Engineer: The target is a phosphopantetheine-binding protein from Actinomycetes, or possibly one domain of it. Its site is a mostly helical surface with a few loop residues, and the design facing it is a 92-residue minibinder.

Target sequence: MSTQQQSALSKEEISQRVAAIWTDVLGPGSDRPGATFFDLNGQSIAAVQVAAAVEEQLGLTLDIGDLFEDPDLETLTHVVLALSGGSAD

Starting binder: SMLARELRKEITFLINYAEQLAEAHGVKAEEEIRRLRRKLERARGAREFREALEMARAFLERPDLPEPEGIRRVRLRLERQILDVVEEAARQ

In silico complex, binder last:
Amino acid sequence: MSTQQQSALSKEEISQRVAAIWTDVLGPGSDRPGATFFDLNGQSIAAVQVAAAVEEQLGLTLDIGDLFEDPDLETLTHVVLALSGGSAD
Amino acid sequence: SMLARELRKEITFLINYAEQLAEAHGVKAEEEIRRLRRKLERARGAREFREALEMARAFLERPDLPEPEGIRRVRLRLERQILDVVEEAARQ
């Protein structure tokens, strides 16, 4: 594995970390298909917690506005993946 | 207006966060939160939205409401985004 791969997270690793962050903040079973942020009693403090964890663990700045759109885990994962690959790379 | 709708949404989020932060610390602040909501409800122009934002910001800076650094960074970024929209509205 090249040094670049070791310093950058794969799409699979990013997805796994987003799922872990989501489940940690919103509770067990929150990763079931179609369960959305507000359906899972996500609140403003939970949104801030998710955004802070994404930034701390992945180095990505998640716009809180994306949580206002009431995503499910799959949707949020796609947003974060886009942030990871959305630079001029 | 579109800017007013965006400001109401974002400042409402900030007030909800403030309420939940107070609850997490066991701080009773129901009257203060109600006052913030009334201020926002009555806001119509950029000056009034700025006042609502500053009231929410002042509440969140209370020493009995500490935040971990990462959490605070995200909140302050949101506040700056809201202030940018307020400044845009003021230029109109």

How do the two meet?

Analyst: All structures and outcomes here are computed, so statements about binding describe predicted interface quality that no experiment has checked. The target offers a nonpolar patch made of Ile45, Ala47, Val48, Ala51, Ala52, Ile64 and Phe68. Its polar neighbours include Gln43, Ser44, Gln49, Thr61 and the acidic Glu55, Asp63 and Glu69.

On binder helix 1, Lys9 and Glu10 rest against target Phe68, Phe13 and Tyr17 lie on the patch, and Gln20 hydrogen bonds to the target backbone. On helix 4, Ile71 and Val74 meet the area around target Val48, while Arg77 pairs with target Glu55.

Engineer: Take a variant with binder leucine 21 to aspartate and arginine 77 to leucine. How does it fare?

Analyst: It is expected to hurt badly. Arg77 forms a salt bridge with target Glu55 and leans on Thr61, and leucine cannot supply that charge. On helix 1, Leu21 only grazes target Ile45, but aspartate would put a charge beside that nonpolar side chain. The variant has no reliable placement on the target, so either change could be responsible.

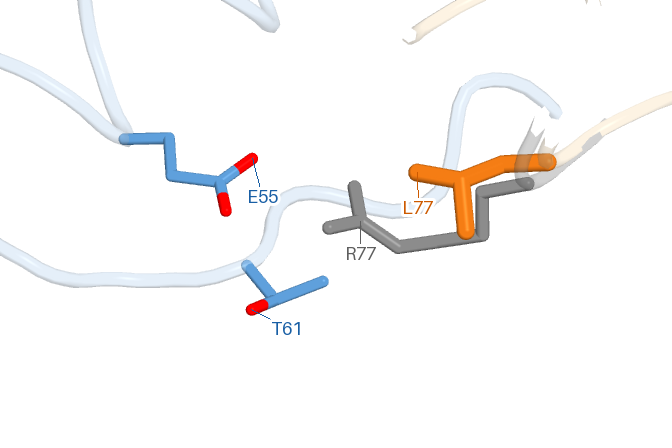
Binder arginine 77 to leucine, overlaid on the earlier pose, with the old side chain gray, the new one orange, and target Glu55 and Thr61 blue. The close-ups each come from a single predicted structure, whose polar contacts are dashed; the discussion ignores those that don't recur across predictions.

Engineer: What about phenylalanine 13 to histidine with arginine 77 to proline?

Analyst: That pair is expected to hurt severely. Binder Phe13 sits against target Ser44, Ala47, Ile64 and Phe68, and its backbone hydrogen bonds to Ser44. Histidine is smaller and more polar, probably a poor match there. Proline removes the charge facing target Glu55 and may distort helix 4. No dependable pose emerges to separate these effects.

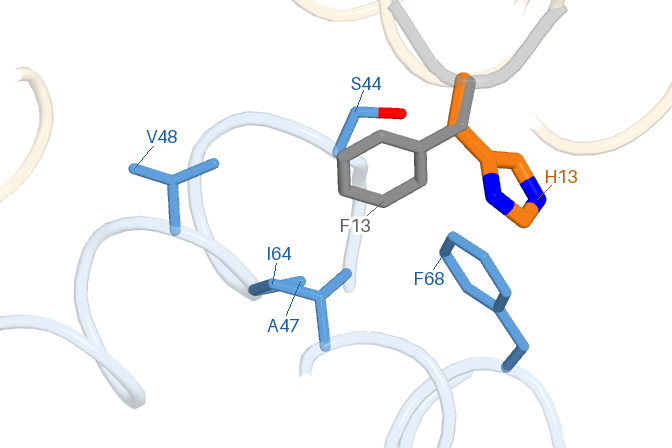
Binder phenylalanine 13 to histidine, overlaid on the earlier pose, near target Ser44, Ala47, Val48, Ile64 and Phe68.

Engineer: And phenylalanine 13 to serine with glycine 70 to valine?

Analyst: These are expected to hurt a great deal, leaving the binder's position uncertain. Serine is too short to cover the surface under the phenyl ring. Gly70, on helix 4, just brushes target Ala52, so a branched valine might crowd that spot.

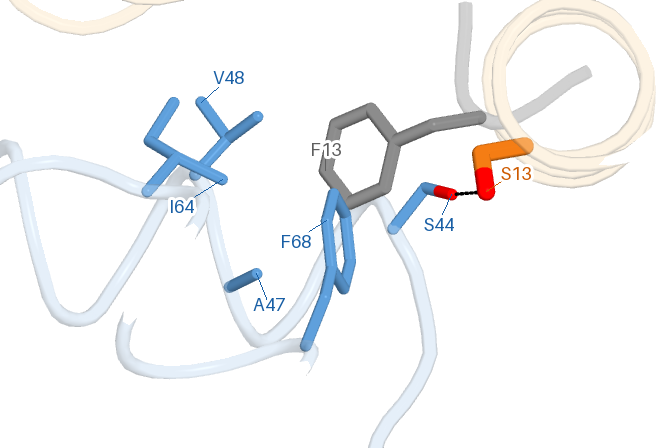
Binder phenylalanine 13 to serine, with target Ser44, Ala47, Val48, Ile64 and Phe68.

Engineer: How do lysine 9 to proline and phenylalanine 13 to tyrosine compare with the start?

Analyst: Together they are expected to hurt heavily, and no convincing complex forms in the prediction. Proline would give up the lysine's reach to target Phe68 and interrupt the backbone hydrogen bonding of helix 1. Tyrosine adds only a hydroxyl, but that group needs room and a polar partner, which the patch may not offer.

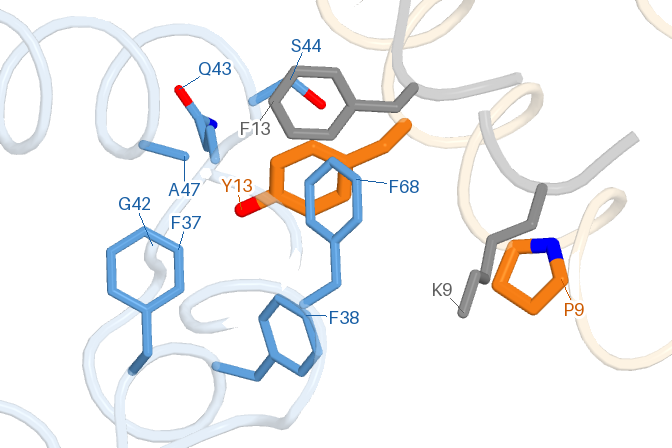
Binder phenylalanine 13 to tyrosine and lysine 9 to proline, with target residues including Phe37, Phe38, Ser44 and Phe68.

Engineer: Suppose the changes are phenylalanine 13 to isoleucine and glutamine 81 to tyrosine.

Analyst: The variant is expected to hurt greatly, with no trustworthy pose. Isoleucine is nonpolar, but its branched shape may not replace a flat ring against target Phe68. Gln81, on helix 4, lightly touches target Asp63, and a bulky tyrosine there could also contribute.

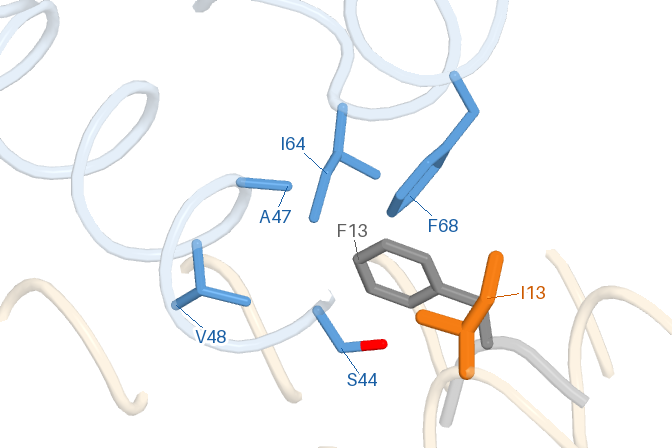
Binder phenylalanine 13 to isoleucine, beside target Ser44, Ala47, Val48, Ile64 and Phe68.

Engineer: What happens with lysine 9 to glutamine and leucine 21 to alanine?

Analyst: They are expected to make little difference, so the start remains the working design. Gln9 loses the contact with target Phe68, while Ala21 skims target Ile45 much as leucine does. In this design, neither original side chain appears essential.

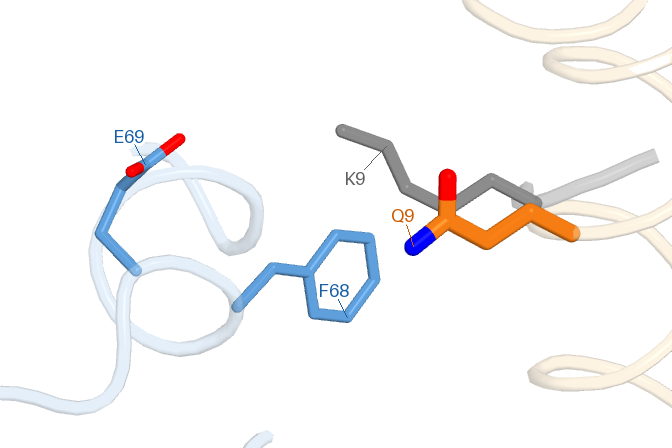
Binder lysine 9 to glutamine, with target Phe68 and Glu69.

Engineer: How about glutamate 19 to arginine and glutamine 20 to glutamate, both on helix 1?

Analyst: This variant is expected to help, and both changes enter the working design. Glu20 keeps glutamine's contacts with target Gln43 and Ile45 and its hydrogen bonds to the backbone of Ser44 and Ile45, and it now also presses against Ser44. Those two residues begin a target helix, where exposed backbone NH groups generally welcome a negative charge, a plausible source of the gain. Position 19 has no lasting target contact before or after, though an indirect effect is possible.

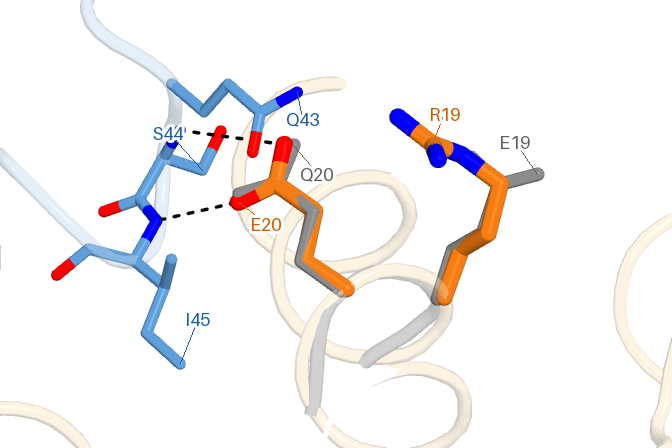
Binder glutamine 20 to glutamate and glutamate 19 to arginine, with target Gln43, Ser44 and Ile45.

Engineer: From there, what do glutamate 20 to glutamine and glutamate 32 to aspartate do?

Analyst: They are expected to hurt. Gln20 retains the hydrogen bonds but gives up the extra packing on target Ser44. Position 32, on helix 2, does not engage the target in either form. Since Arg19 is still present, this points to glutamate at 20 as the useful feature, although the change at 32 prevents a clean comparison.

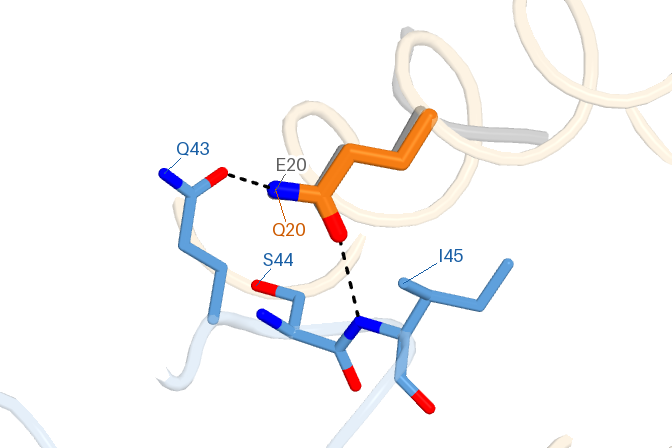
Binder glutamate 20 to glutamine, near target Gln43, Ser44 and Ile45.

Engineer: And glutamate 20 to tyrosine with arginine 73 to lysine?

Analyst: Expect these to hurt sharply; the binder cannot be placed with confidence. Tyrosine puts a large neutral ring where the carboxylate meets the backbone of target Ser44 and Ile45. Arg73, on helix 4, has a salt bridge to target Glu55 in the working design. Lysine preserves that charge, making position 20 the likelier cause.

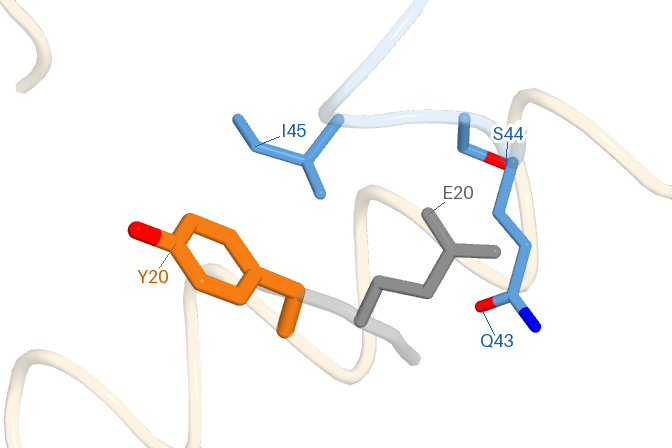
Binder glutamate 20 to tyrosine, with target Gln43, Ser44 and Ile45.

Engineer: What is the prediction for lysine 9 to glutamate plus glutamate 20 to valine?

Analyst: The combination is expected to hurt badly and yields no reliable pose. In the working design, Lys9 both touches target Phe68 and forms a salt bridge with Glu69, so reversing its charge could bring repulsion. Valine's side chain cannot accept the hydrogen bonds that Glu20 receives from the target backbone.

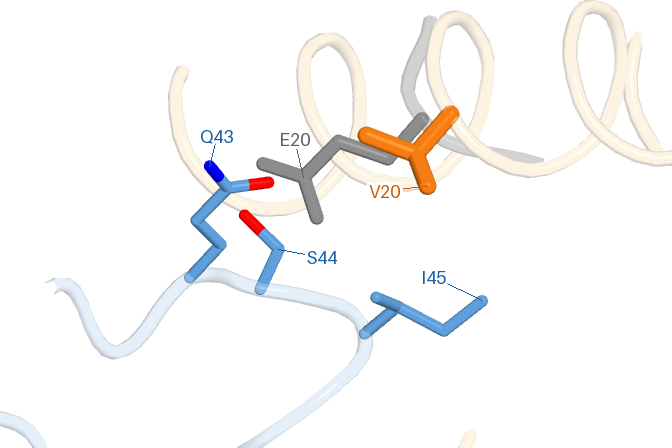
Binder glutamate 20 to valine, beside target Gln43, Ser44 and Ile45.

Engineer: Consider phenylalanine 13 to tyrosine with arginine 77 to glutamate.

Analyst: That is expected to hurt severely. Glutamate would face target Glu55 with a like charge in place of a salt bridge, and tyrosine brings a hydroxyl to a ring that now also contacts target Val48. With the arrangement of the complex unresolved, both explanations remain inferences.

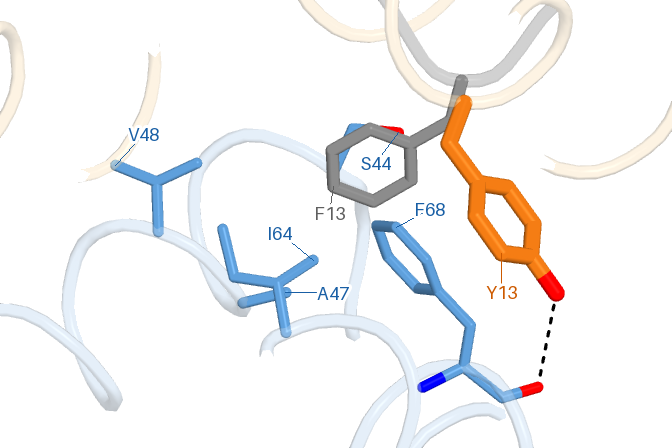
Binder phenylalanine 13 to tyrosine, with target Ser44, Ala47, Val48, Ile64 and Phe68.

Engineer: What of glutamate 10 to threonine and arginine 77 to methionine?

Analyst: They are expected to hurt greatly, with no settled pose. Glu10 makes only glancing contact with target Phe68 at this stage. Methionine keeps much of arginine's length but cannot pair with target Glu55, which suggests that charge matters at 77. Threonine's weaker preference for helices may play a part too.

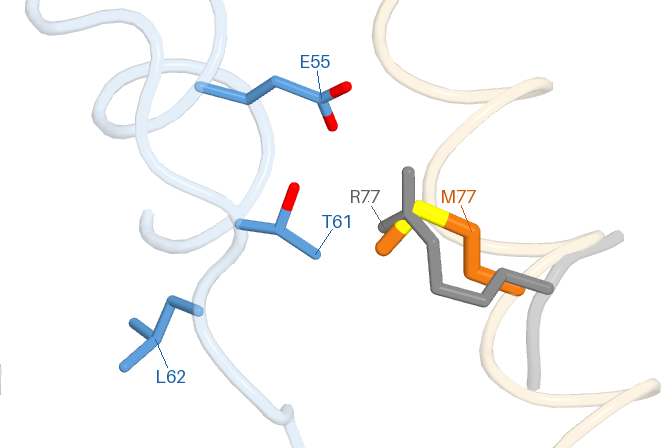
Binder arginine 77 to methionine, with target Glu55, Thr61 and Leu62.

Engineer: How does phenylalanine 13 to tyrosine fare alongside arginine 73 to lysine?

Analyst: It is expected to hurt heavily, and here the new contacts can be read. Lys73 keeps the salt bridge to target Glu55 and lies against that residue. Tyr13 holds its backbone hydrogen bond to target Ser44 and its contact with Phe68, but stops packing against Ser44, Ala47, Val48 and Ile64. The hydroxyl probably keeps the ring from seating on the patch.

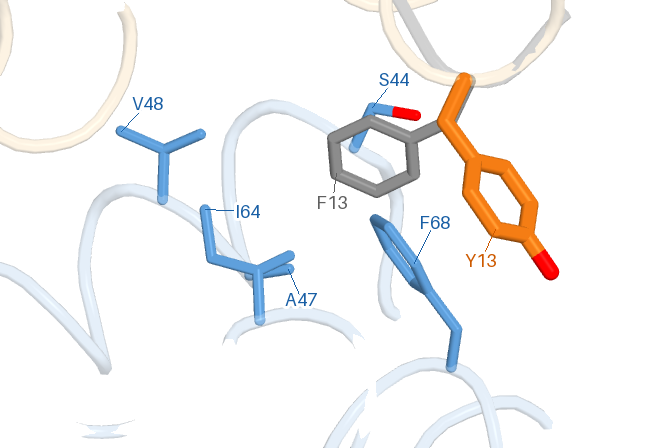
Binder phenylalanine 13 to tyrosine, near target Ser44, Ala47, Val48, Ile64 and Phe68.

Engineer: And phenylalanine 13 to tryptophan with leucine 21 to tyrosine?

Analyst: This is expected to hurt, though less drastically. Trp13 retains target Ser44 and Phe68 and reaches Phe38, but loses Ala47, Val48 and Ile64. Tyr21 still only grazes target Ile45, while binder Leu78 gains a contact with target Ile64. The larger ring seems to be an incomplete substitute.

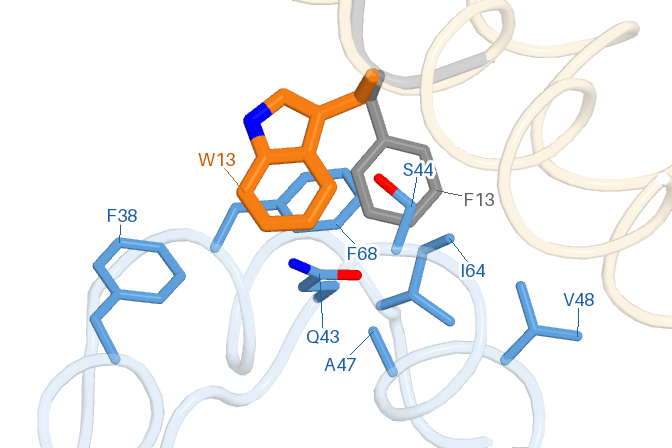
Binder phenylalanine 13 to tryptophan, with target residues including Phe38, Ser44, Ile64 and Phe68.

Engineer: What follows from glutamate 10 to tyrosine and phenylalanine 13 to glycine?

Analyst: The pair is expected to hurt a great deal, and the binder shifts. Gly13 scarcely reaches target Ser44 and Ile45, and position 10 trades a faint contact with target Phe68 for one with Val48. Binder Lys9 loses its bridge to target Glu69, and binder Tyr17 leaves target Ser44 and Val48. New contacts from binder Asn16 to target Gln43 and binder Leu78 to target Ile64 do not compensate. Phe13 may therefore help hold the whole interface in register.

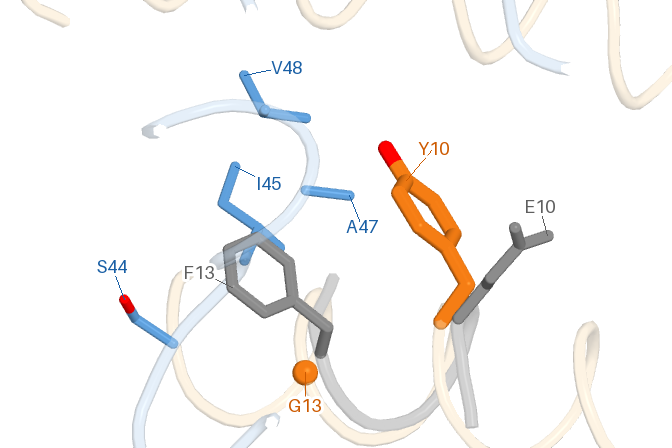
Binder phenylalanine 13 to glycine and glutamate 10 to tyrosine, with the old binder overlaid on the new pose, near target Ser44, Ile45, Ala47 and Val48.

Engineer: How about glutamate 20 to alanine and valine 74 to isoleucine?

Analyst: They are expected to hurt badly, leaving no credible placement. Alanine removes the side-chain hydrogen bonds to the target backbone. Val74 fits against target Val48, Ala51, Ala52 and Ile64, where an extra carbon might crowd, but the loss at 20 could be enough alone.

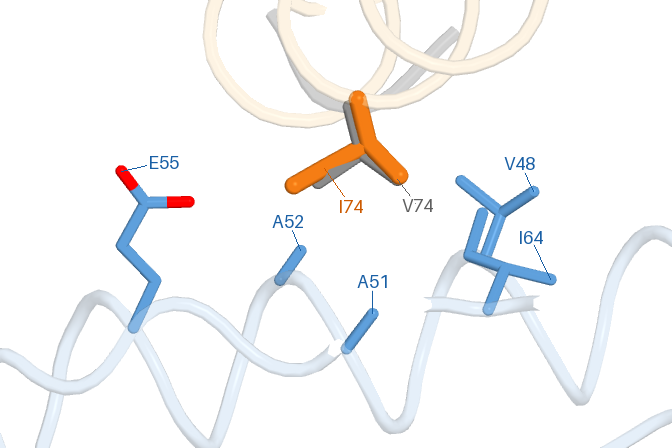
Binder valine 74 to isoleucine, with target Val48, Ala51, Ala52, Glu55 and Ile64.

Engineer: What about leucine 78 to phenylalanine and glutamine 81 to lysine, both on helix 4?

Analyst: These are expected to help, and the working design takes on both. Leu78 has no consistent target contact, whereas Phe78 reaches target Ile64 and Phe68, part of the same patch that binder Phe13 covers. Lys81 turns a marginal contact with target Asp63 into packing and a salt bridge. Binder Val74 loses its contact with target Ile64, apparently an affordable cost. Both changes suit their surroundings, and their shares of the gain cannot be separated.

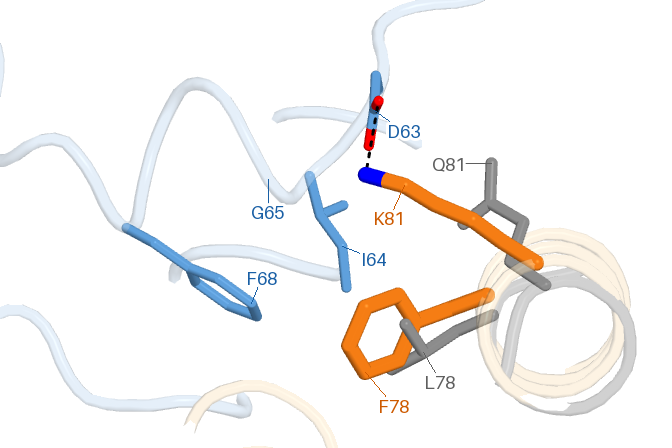
Binder leucine 78 to phenylalanine and glutamine 81 to lysine, with target Asp63, Ile64, Gly65 and Phe68.

Engineer: And lysine 9 to methionine with asparagine 16 to leucine?

Analyst: That variant is expected to hurt severely. Met9 loses both the contact with target Phe68 and the salt bridge to Glu69. Position 16, also on helix 1, just brushes target Ser44 either way. Glutamine at 9 is tolerated in the starting design, which lacks that bridge, so the lysine may matter more once it forms. An effect of Leu16 remains possible, though the contacts show none.

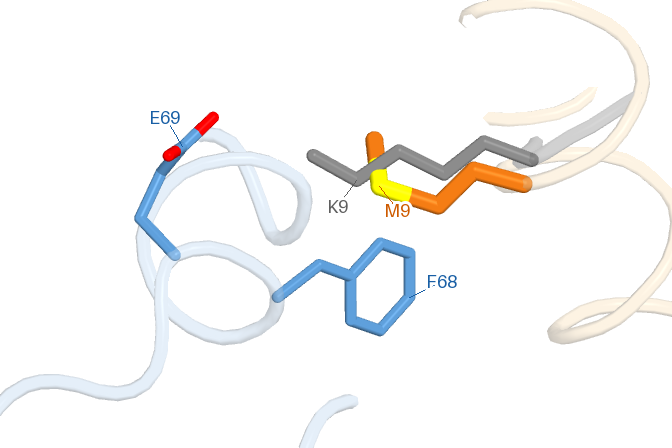
Binder lysine 9 to methionine, beside target Phe68 and Glu69.

Engineer: What do arginine 73 to histidine and valine 74 to phenylalanine do?

Analyst: They are expected to hurt greatly, with no dependable pose. Val74 lies close against target Val48, Ala51 and Ala52, where a phenyl ring probably lacks room. Arg73 now only skims target Glu55, but a mostly neutral histidine could still weaken the attraction.

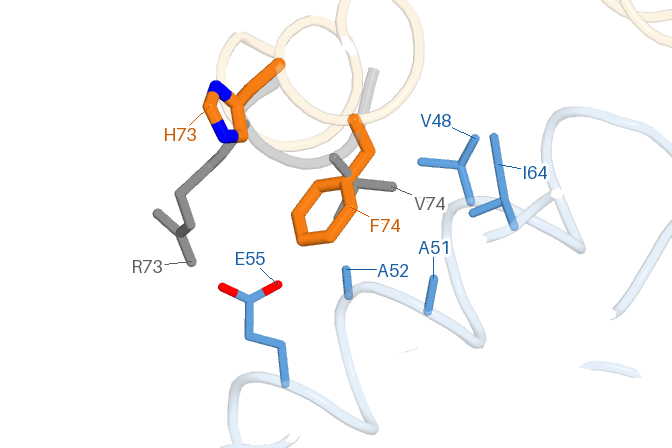
Binder valine 74 to phenylalanine and arginine 73 to histidine, with target Val48, Ala51, Ala52, Glu55 and Ile64.

Engineer: Which design comes out best overall?

Analyst: The one carrying glutamate 19 to arginine, glutamine 20 to glutamate, leucine 78 to phenylalanine and glutamine 81 to lysine. Together these are expected to help greatly relative to the start, and the interface is predicted with confidence.

Final binder: SMLARELRKEITFLINYARELAEAHGVKAEEEIRRLRRKLERARGAREFREALEMARAFLERPDLPEPEGIRRVRLRFERKILDVVEEAARQ

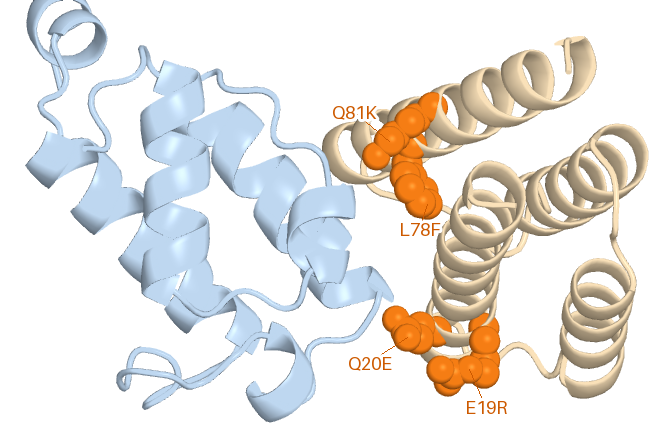
The final complex, with the target pale blue, the binder pale orange, and side chains that differ from the start as orange spheres.

Engineer: So what does this target want from a binder?

Analyst: The predictions favor a closely fitted nonpolar centre: binder Phe13 and Phe78 against target Ile64 and Phe68, with binder Tyr17, Ile71 and a compact Val74 around target Val48. At the edges, they favor glutamate at 20 to meet the backbone of target Ser44 and Ile45, and positive side chains at 9, 77 and 81 to pair with target Glu69, Glu55 and Asp63, respectively.

They disfavor every variant here that replaces Phe13, Glu20 or Arg77, and suggest avoiding prolines in the contact helices, extra bulk at 74 and acids facing the target's acids. Because the changes come in pairs, each single-position preference is an inference, best supported where it recurs with different partners.